User: The target is a UPF0033 domain-containing protein from Euryarchaeota: MELKLKQIEDGVFELDVRGNACPFPQIYTELALKKIGDARLEIITDNPPSARDLPIVLKKRGYQVESEKEGDHWRIKIWK

The starting binder is a nanobody: EVQLVESGGGLVQAGGSLRLSCVASGIIIIYNYIAWYRQPPGNERDWVATISEDRTYYADSVKGRFTVSRDNAKNTLYLQMNSLEPEDTATYYCWDIENEIWGQGTLVTVSS

Where do they meet?

Expert: The site is mostly helical, with a nonpolar patch (target P23, F24, I27 and L31) bordered by the target's charged E30, K34 and R61. Binder W47 rests on target P23 and F24, binder Y33 and Y57 hydrogen-bond to target E30, and binder D54 and E98 form salt bridges with target R61 and K34, respectively. Numbering is sequential along each chain, not an antibody scheme. All structures and binding effects here are computed rather than measured.

User: What happens with Y33F in CDR1 and Y57E in CDR2?

Expert: Predicted binding is reduced, so the parent sequence, meaning the best design so far, stays the same. Both tyrosines lie against target I27 and hydrogen-bond to E30. The mutant cannot be placed reliably, though a glutamate near target E30 might be repelled.

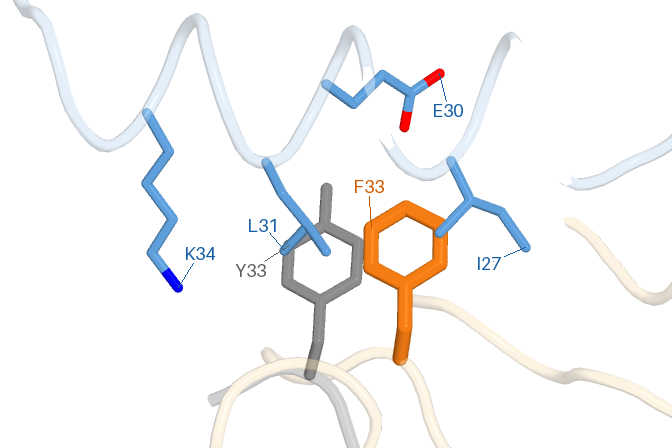
Y33F is shown near target I27, E30, L31 and K34, with the old side chain gray, the new one orange and target residues blue. The close-ups each come from a single predicted structure, whose polar contacts are dashed; the text counts only contacts that most of the models share.

User: And Y33F alone?

Expert: The modelled interaction gets stronger, and this mutant becomes the parent sequence. The ring gives up its hydrogen bond and its contact with target I27, resting against E30 and L31, while binder S52 picks up a hydrogen bond to target E30. The hydroxyl seems dispensable, which points to Y57E as the previous mutant's problem.

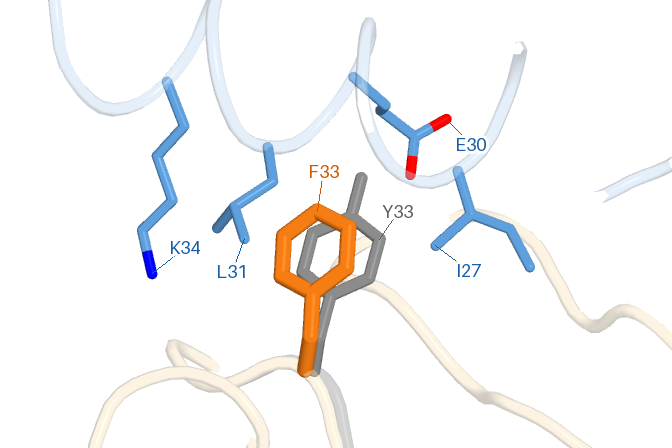
Y33F is shown with target I27, E30, L31 and K34.

User: What about R55K in CDR2 with E98F in CDR3?

Expert: Predicted binding is greatly reduced, and neither is kept. In the parent sequence, R55 pairs with target E30, while E98 touches target L31 and pairs with K34. No dependable pose emerges for the mutant. Phenylalanine cannot form a salt bridge, but either replacement could be responsible.

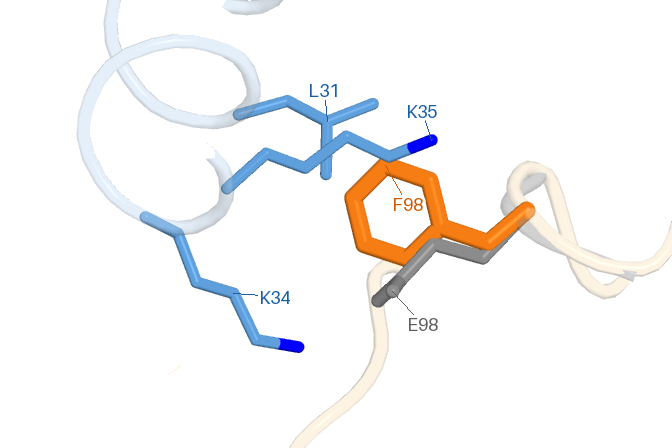
E98F is laid onto the earlier design's pose beside target L31, K34 and K35.

User: How do I97R and E98D in CDR3 fare?

Expert: The modelled interaction gets much weaker, so both are dropped. The original residues both touch target L31, and binder E98 also pairs with target K34. The mutant's placement is uncertain. Arginine may suit the nonpolar patch poorly, and aspartate has less reach, but their effects are not separated.

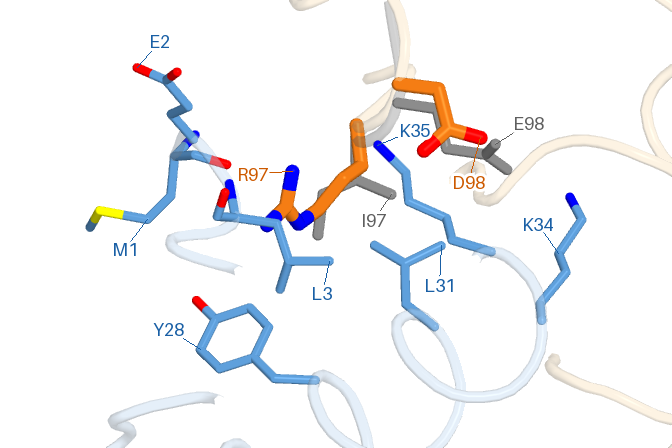
I97R and E98D are laid onto the earlier design's pose near target M1, Y28, L31 and K34.

User: What do N32H in CDR1 and S52T in CDR2 do?

Expert: They improve predicted binding, and both enter the parent sequence. Binder residue 32 only grazes target K34 before and after. T52 keeps serine's hydrogen bond to target E30 and adds packing against it, plausibly through its extra methyl group. Binder E53 and Y57 also gain contact with target K34 and E30, respectively. The credit belongs to the pair.

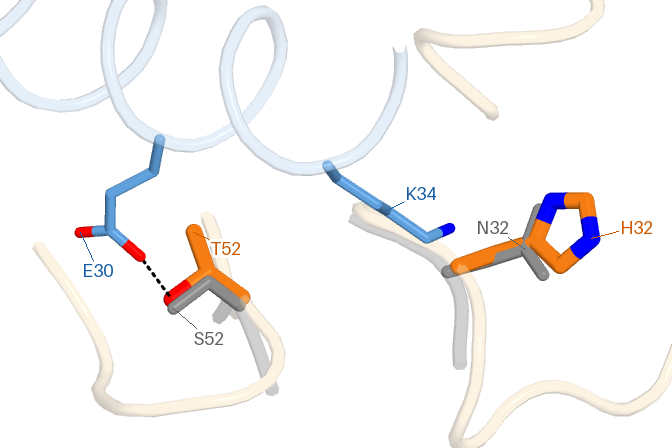
S52T and N32H are shown with target E30 and K34.

User: What about Y57I?

Expert: Predicted binding is sharply reduced, and tyrosine stays. Y57 spans target P23, Q26, I27 and E30, hydrogen-bonding to Q26 and E30, whereas isoleucine reaches only P23 and I27. Binder T52 also loses its hold on target E30, and a salt bridge from binder R55 to that glutamate apparently cannot compensate.

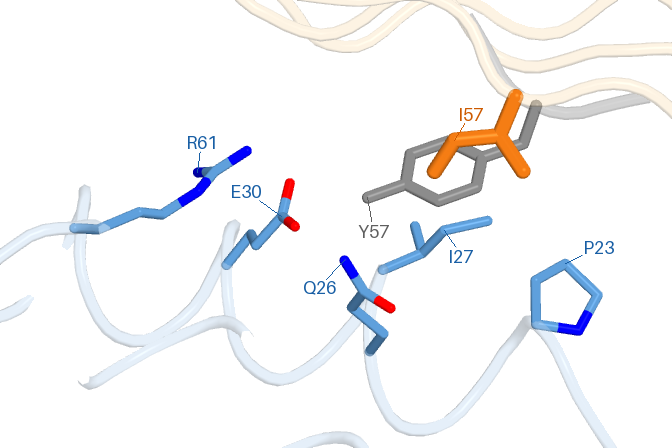
Y57I is shown with target P23, Q26, I27 and E30.

User: And Y57I together with E100K in CDR3?

Expert: The modelled interaction gets weaker, so neither is adopted. The same contacts disappear at binder positions 57 and 52. However, where E100 has no steady partner, K100 forms a salt bridge with target E2, and binder Y37 meets target M1. The setback is smaller than with Y57I alone, suggesting that contact with the target's N-terminus helps.

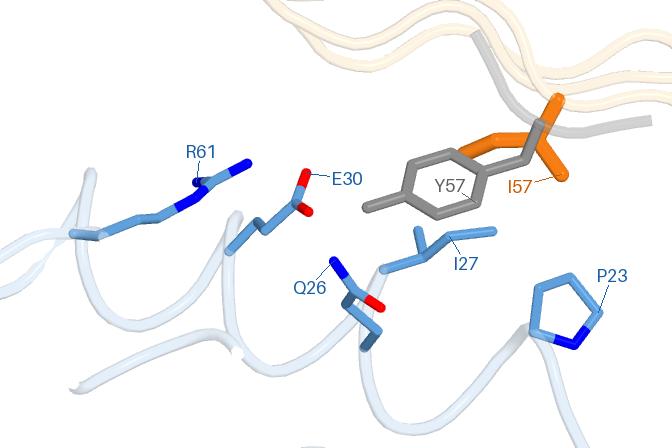
Y57I is shown beside target P23, Q26, I27, E30 and R61.

User: What comes of Y31D in CDR1 with I97M?

Expert: Predicted binding is improved, and both are carried forward. Binder residue 31 keeps its backbone hydrogen bond to target K34. I97 only brushes target L31, whereas the longer, flexible methionine settles against I27, Y28 and L31. Fuller coverage of that surface is a plausible cause, though neither replacement is tested alone.

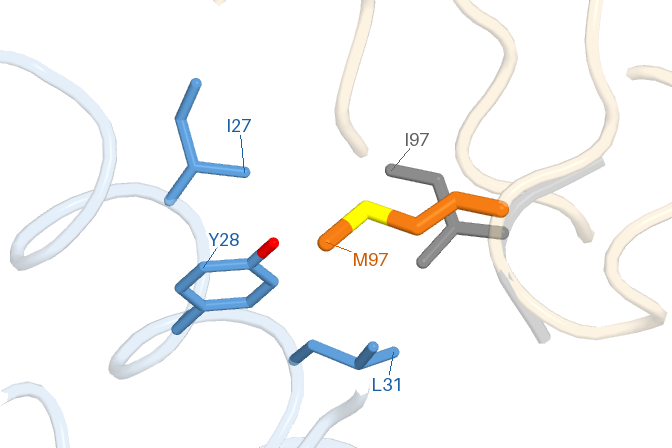
I97M is shown with target I27, Y28 and L31.

User: What does E100D do?

Expert: The modelled interaction gets stronger, and D100 joins the parent sequence. Unlike the unpartnered glutamate, the shorter aspartate rests against target M1. Binder M97 gains a backbone-to-backbone hydrogen bond with that residue while losing contact with target L31. Since the charge is unchanged, a closer fit at the target's N-terminus is the likelier explanation.

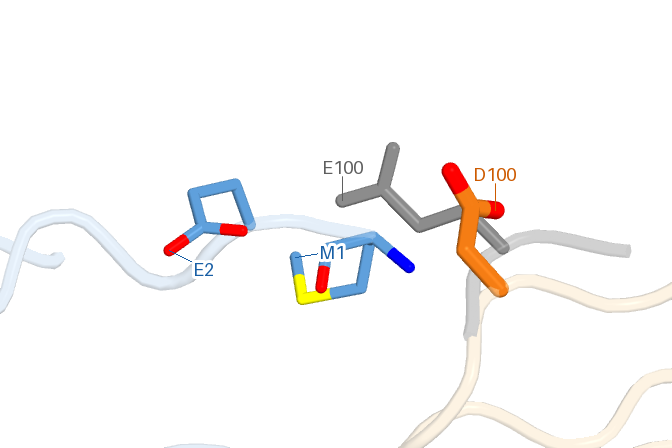
E100D is shown with target M1 and E2.

User: How does Y57H compare?

Expert: It reduces predicted binding and is not kept. Histidine still touches target P23, Q26 and I27 and hydrogen-bonds to E30, but loses the packing on E30 and the bond to Q26. The salt bridge from binder E53 to target K34 also goes. A smaller polar ring seems to do only part of tyrosine's job.

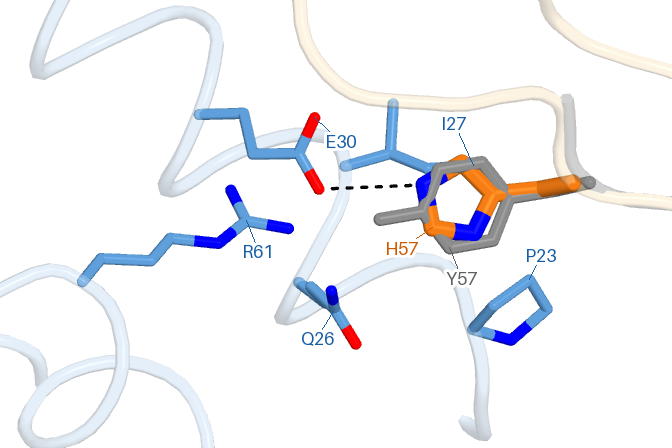
Y57H is shown with target P23, Q26, I27 and E30.

User: And M97A?

Expert: The modelled interaction gets far weaker, so methionine remains. Alanine loses both the contact with target Y28 and the backbone bond to M1, and binder D100 leaves target M1 too. The long side chain probably holds CDR3 where those other contacts can form.

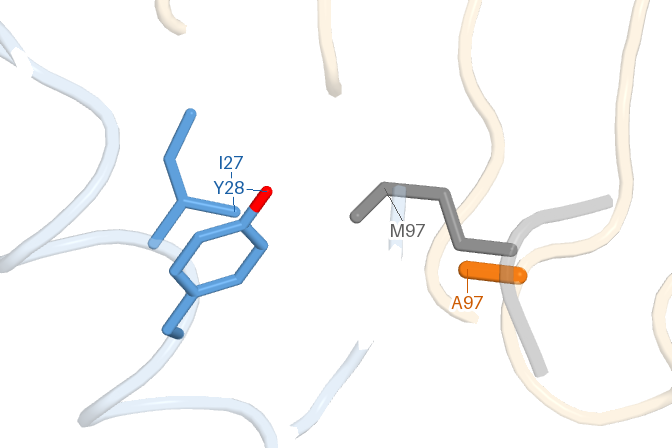
M97A is shown with target I27 and Y28.

User: What about F33Y with E98D?

Expert: Predicted binding is greatly reduced, and the parent sequence stands. Y33 retains contact with target E30 and L31 but not K34. D98 keeps the salt bridge to target K34 and adds a backbone hydrogen bond to K35, yet no longer packs against L31 or K34. Binder T52 also loses target E30. The restored hydroxyl, the shorter acid or both may be at fault.

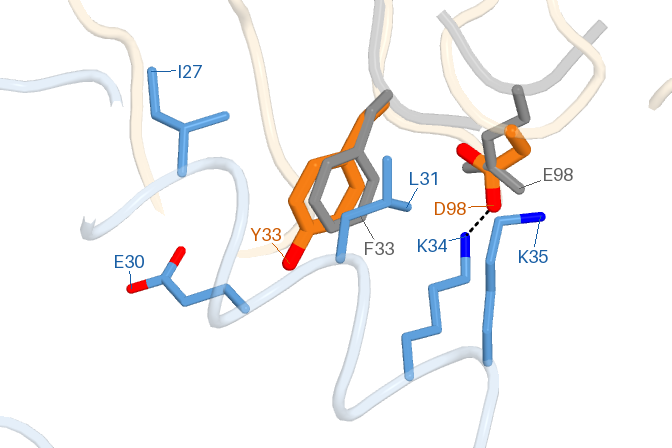
F33Y and E98D are shown with target E30, L31, K34 and K35.

User: What happens with D31V and Y57R?

Expert: The modelled interaction gets much weaker, and both are discarded. In the parent sequence, D31 bonds to target K34 through the backbone, while Y57 bonds to target Q26 and E30. Without a trustworthy pose, contacts cannot explain the result, although the other position 57 mutants make the lost tyrosine a suspect.

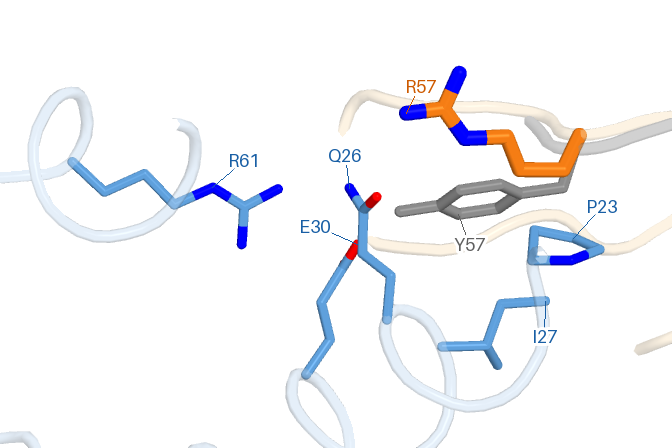
Y57R is laid onto the earlier design's pose near target P23, Q26, I27, E30 and R61.

User: And D54L with Y57L, both in CDR2?

Expert: Predicted binding is reduced by a wide margin, so neither is retained. L54 touches target E30 and R61 but forfeits the salt bridge to R61. L57 reaches only target P23 and I27, and binder E53 loses target K34. Nonpolar contact seems a poor substitute for the polar bonds here.

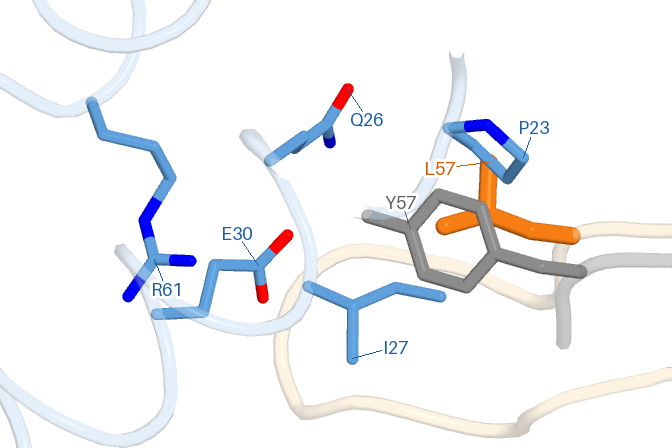
Y57L is shown with target P23, Q26, I27, E30 and R61.

User: What does E53P in CDR2 do?

Expert: Predicted binding is essentially unchanged, and the parent sequence keeps E53. Glutamate lies against target K34 and forms a salt bridge, while proline makes no lasting contact. That bridge may contribute little, perhaps because binder E98 already pairs with the same lysine.

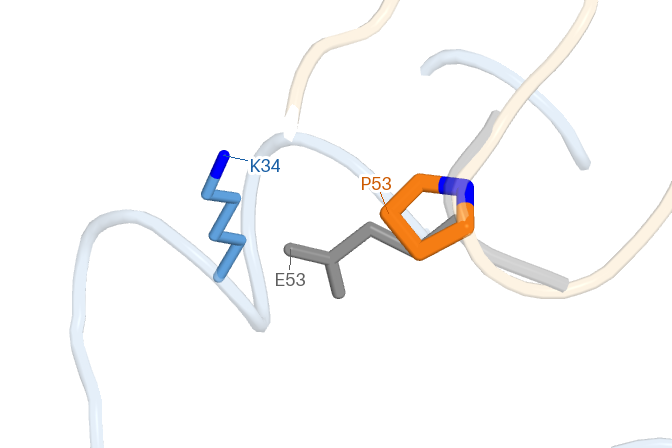
E53P is shown with target K34.

User: And F33P?

Expert: The modelled interaction gets far weaker, so F33 stays. Its ring covers target E30, L31 and K34, and the mutant has no reliable placement. Proline removes that broad surface and may also distort the binder's backbone.

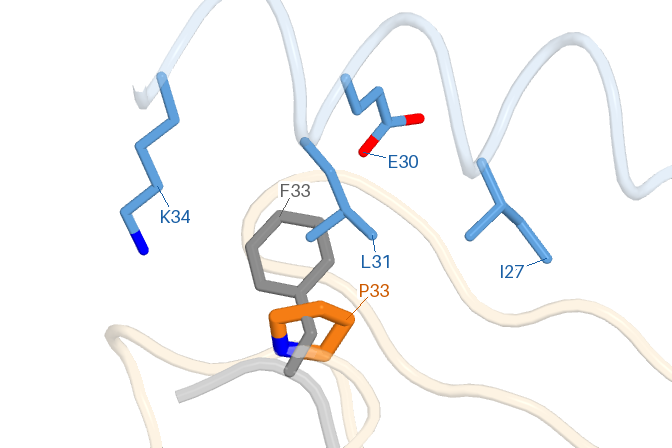
F33P is shown with target I27, E30, L31 and K34.

User: Which design is best overall?

Expert: Predicted binding is greatly improved over the start, with a confidently modelled interface, in the design carrying Y31D, N32H, Y33F, S52T, I97M and E100D: EVQLVESGGGLVQAGGSLRLSCVASGIIIIDHFIAWYRQPPGNERDWVATITEDRTYYADSVKGRFTVSRDNAKNTLYLQMNSLEPEDTATYYCWDMENDIWGQGTLVTVSS

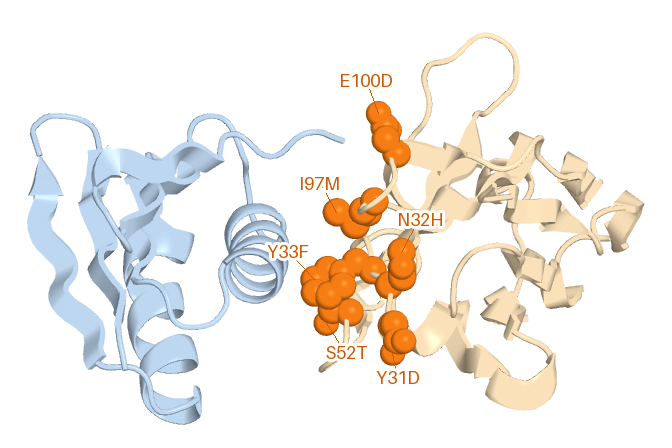
The final complex is shown with the target pale blue, the binder pale orange and side chains that differ from the start as orange spheres.

User: What does this target want from a binder?

Expert: The predictions favor covering its nonpolar patch while bonding to the polar border. On the binder, that means phenylalanine at 33, tyrosine at 57 to reach target Q26 and E30, and a long nonpolar side chain such as methionine at 97 against target Y28. A short aspartate at 100 suits target M1.

The favored design also has T52 bonding to target E30, E98 pairing with target K34 and D54 pairing with target R61, although these positions are changed only in combinations. Binder W47 and T50 supply packing that no mutant tests, while position 53 tolerates losing its salt bridge.

The predictions argue against aliphatic or charged residues, or even histidine, at binder position 57, alanine at 97 and proline at 33. More tentatively, they discourage arginine at 97 and shortening or removing the acid at 98.